An arginine on a loop of the target, a DUF433 domain-containing protein from Chloroflexota, lay among several side chains of an 85-residue minibinder. The rest of the site was largely helical, mixing hydrophobic and basic residues. All structures and effects on binding described here were computed, not measured.

Target sequence: MLSFKTPTLPLKTDSKGTIRVGGTRVRLDTVVYAFNQGYTAEEILSQFPALELADIYGVISYYLNNREAVDGYIRQQEKEAAQIKEQLESRPGYQAFRQRLHNMKTKRN

Starting binder sequence: MRELLEDIVEALIMSFEEAIESEYSNEKQKKAARELLEKAKNVKITKEEVLKLVKEAFKYPQLFSNAYKFFIELVVEKVKKGLNQ

In silico complex, binder last:
Amino acid sequence: MLSFKTPTLPLKTDSKGTIRVGGTRVRLDTVVYAFNQGYTAEEILSQFPALELADIYGVISYYLNNREAVDGYIRQQEKEAAQIKEQLESRPGYQAFRQRLHNMKTKRN
Amino acid sequence: MRELLEDIVEALIMSFEEAIESEYSNEKQKKAARELLEKAKNVKITKEEVLKLVKEAFKYPQLFSNAYKFFIELVVEKVKKGLNQ
């Protein structure tokens, strides 16, 4: 007799709000982008071999059942990324980033 | 030019160290980051060698935050335009 449970969703949100897949650094966005480009779960696995196939299928299933929410999350992530890029392309933002980088270098030990 | 190349290498090192220490990295990702970290620590600071390392490292985009990725790309463009400083 088959008994079954609802599987655990293979997504974790970090402290900055980024959603990652299956205990890896691979982002939810990455899997959704590849799926929307027409890649199979197996093709996604070959591109991101740190993932597990079951987790990729779990993400795809979740996305197909939660399109509006996931698309909204991705749009917000894209907006935040564009803001970071714009800041770094400005002279003050670029110099501030360089300063932080140099400060962290001197603290390395 | 050398200062720009050193900025690239430092940003690479910081990204690989972050990936090694992250609770979200699995062992495959940590192994890749450790190998790349050693290459970055030993890279000869020339345009050819640093840009070659960037190309190799960007085969692993999950090792980088958006901020580090965009910064490295911006500095790489400055390096490529060095004659127009």

That arginine, target Arg25, met binder Ala19, Tyr24, Ser25, Gln29 and Gln62, while the binder's first and fourth helices lay against the target's helical stretch from Ala81 to Arg108. Each round introduced mutations into the baseline, the best binder up to that point.

Round 1 combined Glu10Arg/Tyr24Gln. Glu10, in the first helix, had rested against target Leu101 and Lys105 and formed a salt bridge with Arg108. The loop residue Tyr24 had contacted target Asp14 and Arg20, with main-chain hydrogen bonds to Thr24 and Arg25. The variant was predicted to bind much more weakly. It could not be placed reliably on the target. Charge repulsion and loss of the aromatic ring were both plausible causes.

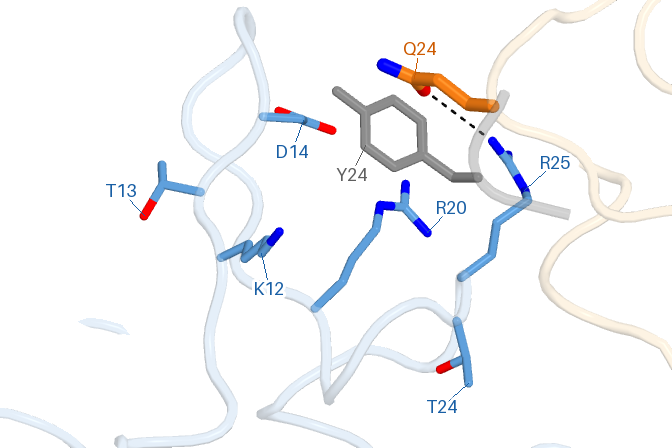
Tyr24Gln near target Asp14, Arg20, Thr24 and Arg25, with the old side chain in gray, the new one in orange and target residues in blue. Only one of the repeated predictions is pictured each time, with dashes for its possible hydrogen bonds; the text follows the consensus of the predictions, so the two can differ.

Round 2, Tyr24Ser/Asn26Lys, replaced the same tyrosine and a loop neighbor that had hydrogen-bonded to the backbone of target Ala50. Much weaker binding was predicted, and no dependable complex emerged. Both variants lacking Tyr24 had now fared poorly, suggesting a role for its ring, although neither changed it alone.

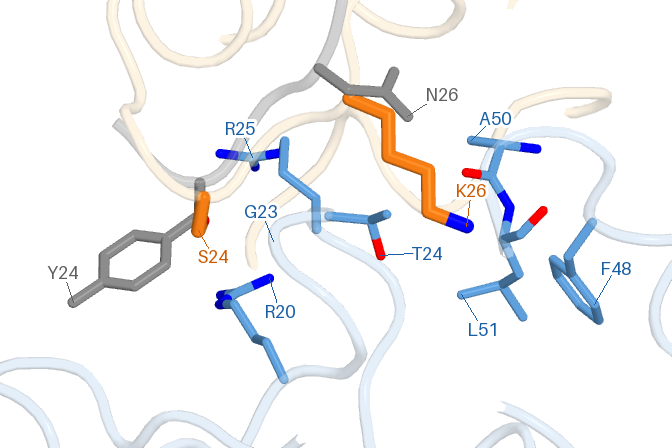
Tyr24Ser/Asn26Lys laid onto the earlier design's pose, near target Arg20, Arg25 and Ala50.

In round 3, Ala67Glu altered a fourth-helix residue that had only grazed target Ile84, Leu88 and Phe97. Predicted binding was essentially unchanged, and the mutation was not kept. The glutamate lay against target Ile84 and Phe97 and paired with Arg100. The cost of partly burying a charge may have offset these gains.

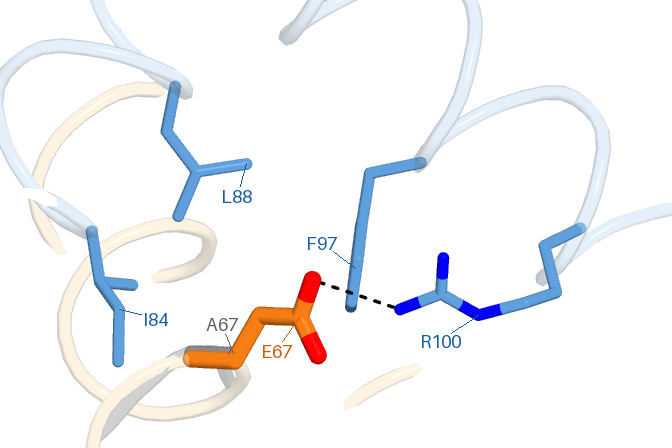
Ala67Glu among target Ile84, Leu88, Phe97 and Arg100.

Round 4 introduced Glu17Gly/Phe71Ser. Glu17, in the first helix, had formed a salt bridge with target Arg108, and Phe71, in the fourth, had nestled among target Tyr94, Phe97, Arg98 and Leu101. This binder was predicted to bind far more weakly. Its placement was uncertain, but serine probably could not fill the ring's hydrophobic niche, and glycine removed a charge and may have loosened the helix.

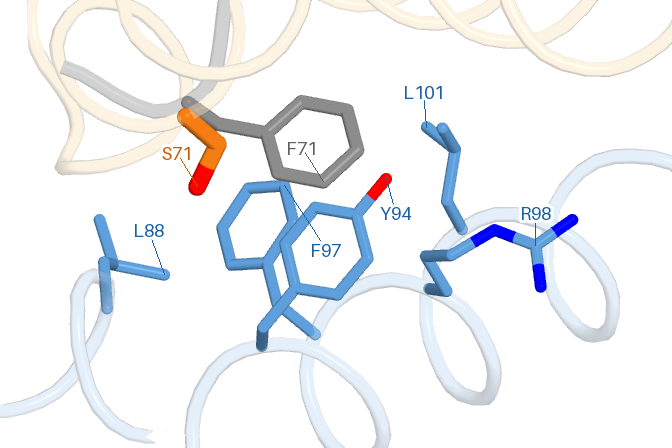
Phe71Ser laid onto the earlier design's pose, facing target Tyr94, Phe97, Arg98 and Leu101.

Glu3Gln/Leu63Ile, in round 5, changed a first-helix glutamate paired with target Arg98 and a loop leucine in marginal contact with target Arg25. The variant was predicted to bind about as tightly as the baseline, which stayed in place. The salt bridge disappeared, while the Ile63 backbone hydrogen-bonded to target Arg25 and binder Leu74 reached target Glu89. These changes may have been minor or may have cancelled out.

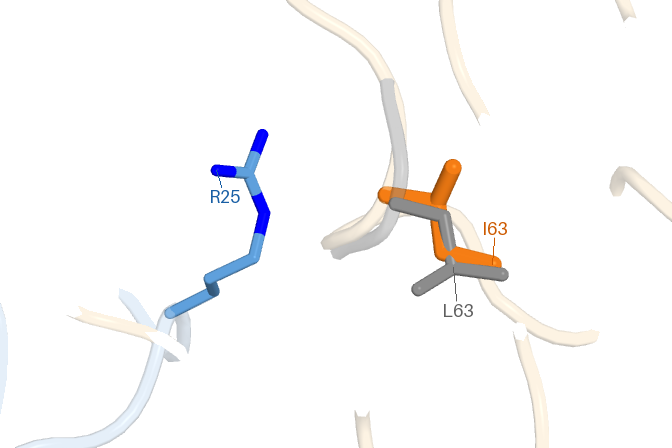
Leu63Ile beside target Arg25.

Round 6 tested Tyr68Trp, at a fourth-helix position that had leaned on target Phe97. The prediction was for much weaker binding. Yet the tryptophan contacted target Phe97, Arg100 and Leu101, and binder Ala67 also settled against Phe97. The added contacts did not explain the result, although the larger ring may have been hard to accommodate.

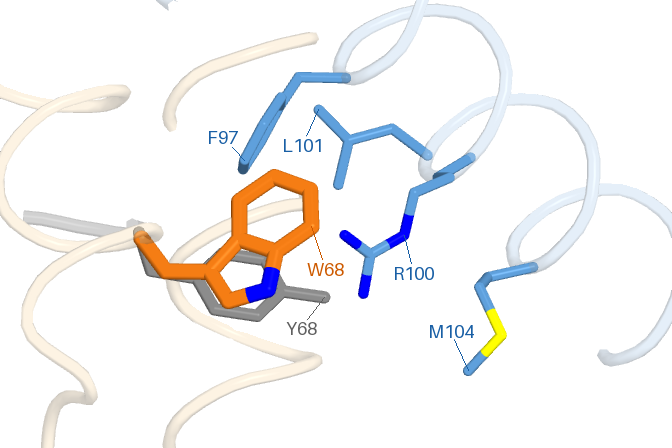
Tyr68Trp with target Phe97, Arg100, Leu101 and Met104.

Round 7 made the single mutation Phe70Leu in the fourth helix, where the ring had covered target Ala81, Ile84 and Lys85. The leucine variant was predicted to bind more weakly. It retained the contacts with Ile84 and Lys85 but not Ala81, suggesting that a smaller aliphatic side chain spanned this patch less well.

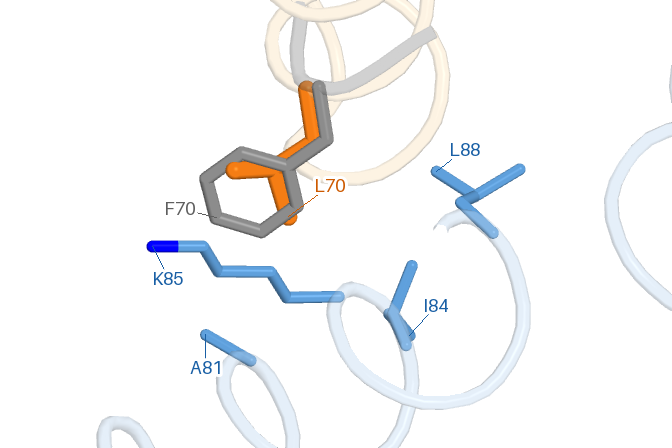
Phe70Leu against target Ala81, Ile84, Lys85 and Leu88.

In round 8, Lys28Phe/Phe70Ile changed that phenylalanine along with a second-helix lysine that had hydrogen-bonded to the backbone of target Pro49. Predicted binding weakened. Phe28 lay on target Pro49 and Ala50 without the hydrogen bond, and Ile70 touched target Ile84, Lys85 and Leu88. Binder Leu74 moved from target Tyr94 to Leu88 and Glu89. Contact with target Ala81 was again missing, though either mutation could have been responsible for the decline.

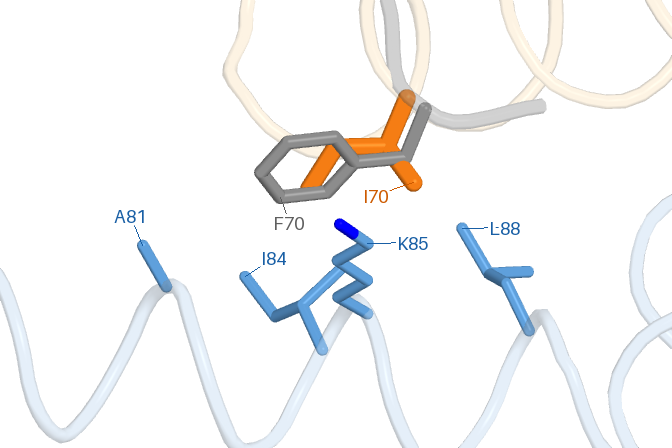
Phe70Ile against target Ala81, Ile84, Lys85 and Leu88.

Round 9 tested Glu3Gln/Asn66Glu. Glu3 had paired with target Arg98, while Asn66, in the fourth helix, had brushed target Arg27, Ala81 and Ile84. The variant was predicted to bind more weakly. Glu66 gained a salt bridge to Arg27, but the one to Arg98 was lost, as were the contacts of binder Ala19 and Leu74 with target Arg25 and Tyr94, respectively, and the main-chain bond from binder Tyr24 to target Thr24. The new ion pair apparently did not repay these losses.

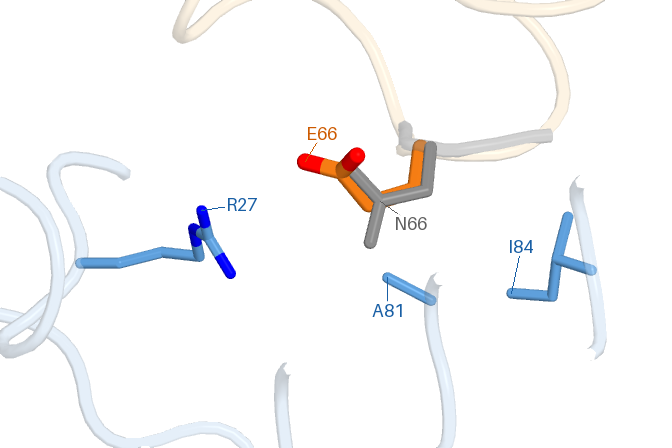
Asn66Glu near target Arg27, Ala81 and Ile84.

Round 10 introduced Leu63Phe/Tyr68Gln, replacing the leucine at the fringe of target Arg25 and the tyrosine on target Phe97. This variant was predicted to bind more tightly and became the baseline. Both new residues touched those partners only lightly. Elsewhere, binder Met14 contacted target Arg100, binder Glu18 formed a salt bridge with it, and binder Asn66 met target Ala81. Binder Glu10, Ala19 and Leu74 drew away from target Leu101, Arg25 and Tyr94, respectively. Given the tryptophan result, less bulk at position 68 may have let the helices seat better, but neither mutation was tested alone.

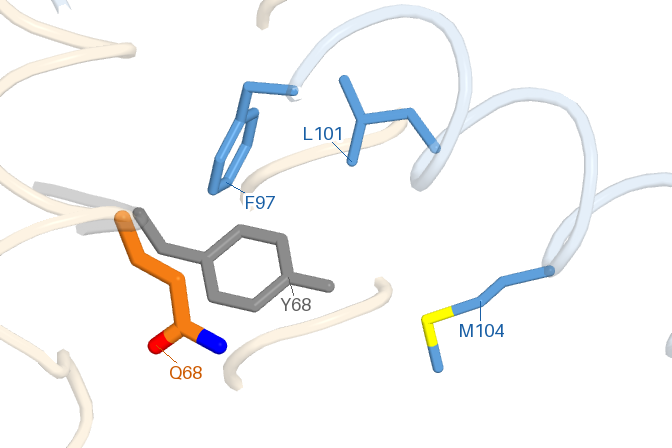
Tyr68Gln with target Phe97, Leu101 and Met104.

Asp7Glu/Asn26Lys followed in round 11. Asp7, in the first helix, had lain against target Arg98 in a salt bridge, and Asn26 had bonded to the backbone of target Ala50. The binder was predicted to bind far more weakly, and no reliable arrangement was found. Asn26Lys was shared with round 2, hinting that lysine suited this loop poorly, though the longer acid at position 7 could also have contributed.

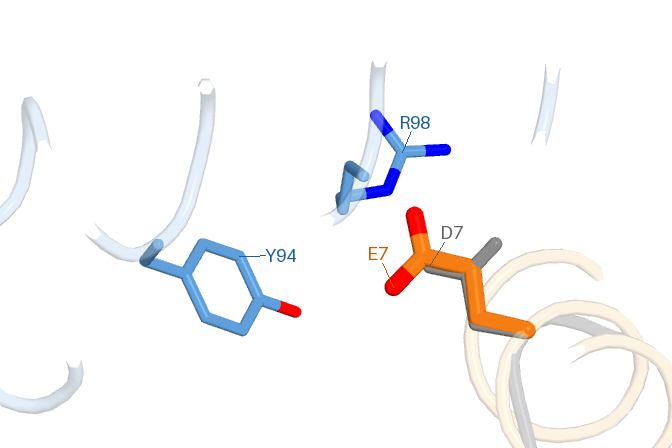
Asp7Glu laid onto the earlier design's pose, near target Tyr94 and Arg98.

In round 12, Gln62Asp changed a loop residue that had contacted target Arg25 and Val26 and hydrogen-bonded to Arg25 through its backbone. Tighter binding was predicted, and the mutation joined the baseline. Aspartate kept the same contacts, while binder Asn66 gained target Ile84 and binder Glu18 lost its bridge to target Arg100. A negative charge near Arg25 plausibly helped, although no salt bridge to it appeared.

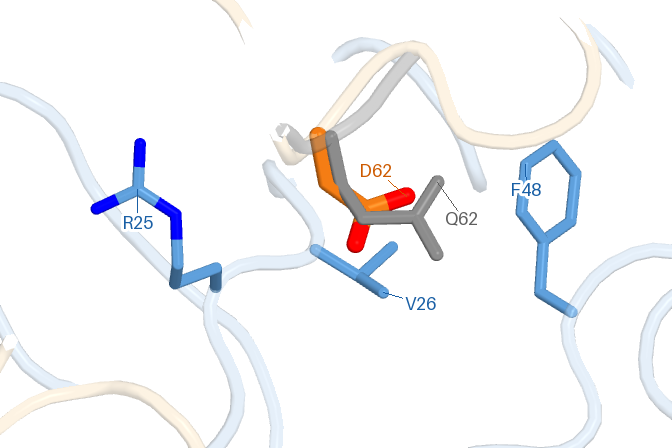
Gln62Asp beside target Arg25, Val26 and Phe48.

Round 13 combined Glu10Tyr/Gln85Asn. In this baseline Glu10 contacted target Leu101, Lys105 and Arg108, and the binder's terminal Gln85 skimmed target Tyr94. The variant was predicted to bind much more weakly. The binder shifted, with Tyr10 lying among target Leu88, Arg91, Tyr94 and Phe97 and hydrogen-bonding to Arg91, while Asn85 had no lasting partner. Binder Glu3 and Asp7 paired with target Lys85, and binder Ala11 and Met14 left target Leu101. Glu10 may therefore have helped keep the first helix in register.

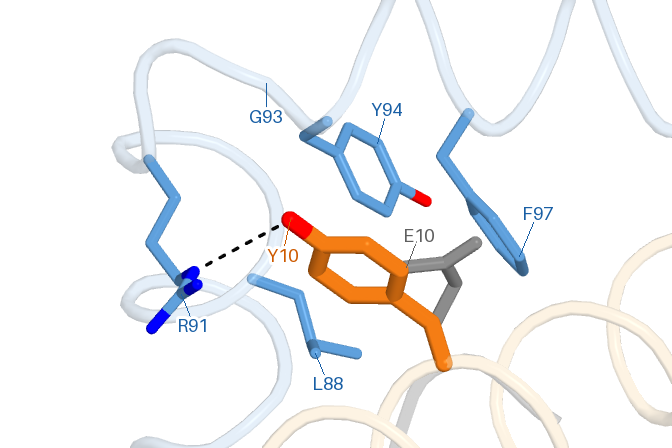
Glu10Tyr with the old binder laid onto the new pose, near target Leu88, Arg91, Tyr94 and Phe97.

Round 14, Glu10Gly/Leu74Gln, replaced the same glutamate and a fourth-helix leucine that had rested on target Leu88 and Glu89. Predicted binding was far weaker. The binder adopted a different pose, in which Gly10 scarcely reached target Leu88 and Phe97 and Gln74 made no consistent contact. Loss of the salt bridge to target Arg108, a more flexible helix and reduced hydrophobic contact were all possible contributors.

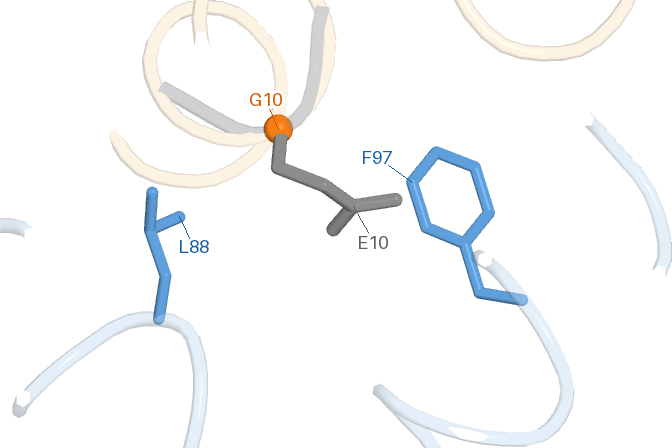
Glu10Gly with the old binder laid onto the new pose, near target Leu88 and Phe97.

In round 15, Ala67Phe/Phe70Glu altered the alanine that now sat against target Phe97 and the ring covering target Ala81, Ile84 and Lys85. The resulting binder was predicted to bind much more weakly and could not be positioned with confidence. Crowding at position 67 or a charge on the largely nonpolar patch beneath position 70 could have accounted for this.

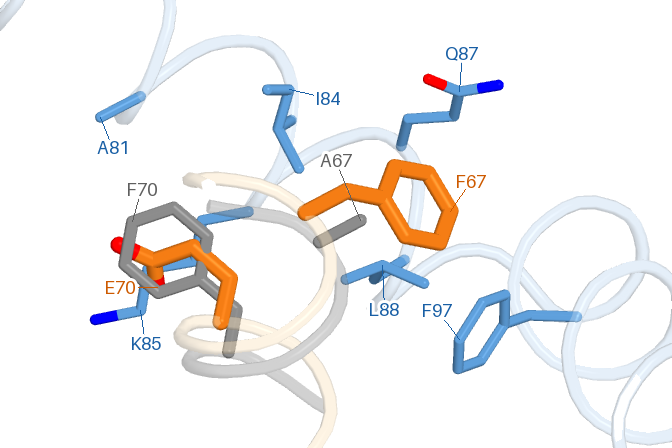
Ala67Phe/Phe70Glu with target Ala81, Ile84, Lys85, Leu88 and Phe97.

Round 16 tested Asn26Glu/Ala67Pro, at positions that had touched the backbone of target Ala50 and target Phe97, respectively. Much weaker binding was predicted. Glu26 lost the hydrogen bond and only skirted target Gly22 to Thr24 and Ala50, while Pro67 contacted target Ile84 and Phe97. Binder Tyr24 lost its main-chain bond to target Arg25, and binder Ser25 and Lys28 parted from target Arg25 and Ala50, respectively. Asn26 may have organized this loop, although proline could also have strained the fourth helix.

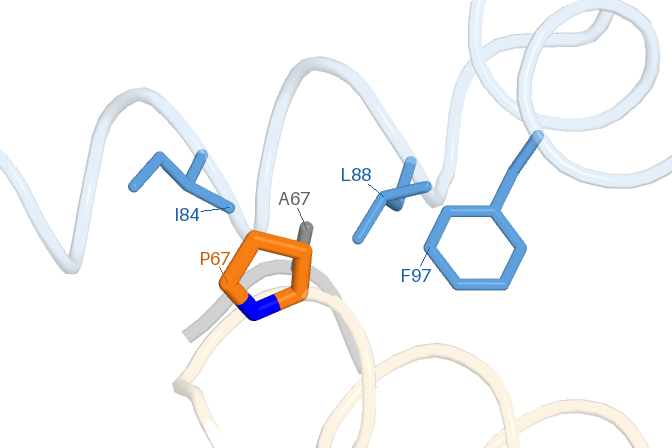
Ala67Pro near target Ile84, Leu88 and Phe97.

The best design was that of round 12, carrying Gln62Asp/Leu63Phe/Tyr68Gln. It was predicted to bind much more tightly than the starting binder, through a confidently modelled interface.

Final binder sequence: MRELLEDIVEALIMSFEEAIESEYSNEKQKKAARELLEKAKNVKITKEEVLKLVKEAFKYPDFFSNAQKFFIELVVEKVKKGLNQ

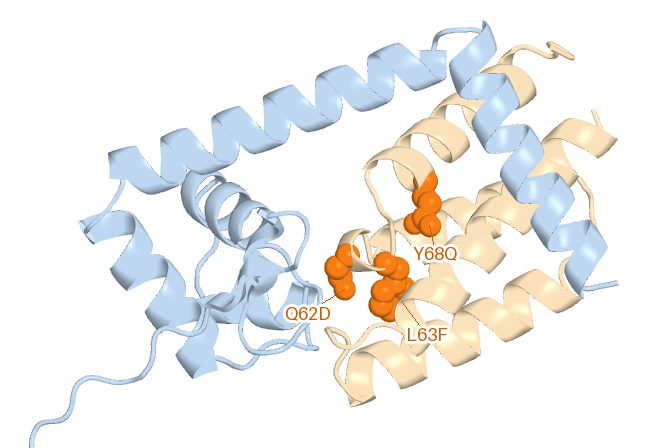
The whole final complex, with the target in pale blue, the binder in pale orange and side chains that differ from the start as orange spheres.

Overall, the predictions favored a binder that engaged both the target's loops and its helices. Around target Arg25 and Ala50, the preferred binder kept Tyr24 and the hydrogen-bonding Asn26, Lys28 and Gln29, and placed a short acidic side chain at position 62. Its first helix offered Glu3 and Asp7 to target Arg98, Glu10 and Glu17 to target Arg108, and nonpolar Ala11 and Met14 to target Leu101; of these, Glu3 appeared replaceable in one pairing. Its fourth helix set Phe70 across target Ala81, Ile84 and Lys85, and Phe71 among target Tyr94, Phe97 and Leu101. Glutamine at 68 was favored together with phenylalanine at 63.

Single mutations argued against tryptophan at binder position 68 and leucine at 70. Paired mutations argued, less directly, against removing Glu10, Tyr24, Asn26 or Phe71, and against glycine or proline in the contacting helices. Extra contacts or a new salt bridge did not by themselves ensure tighter predicted binding.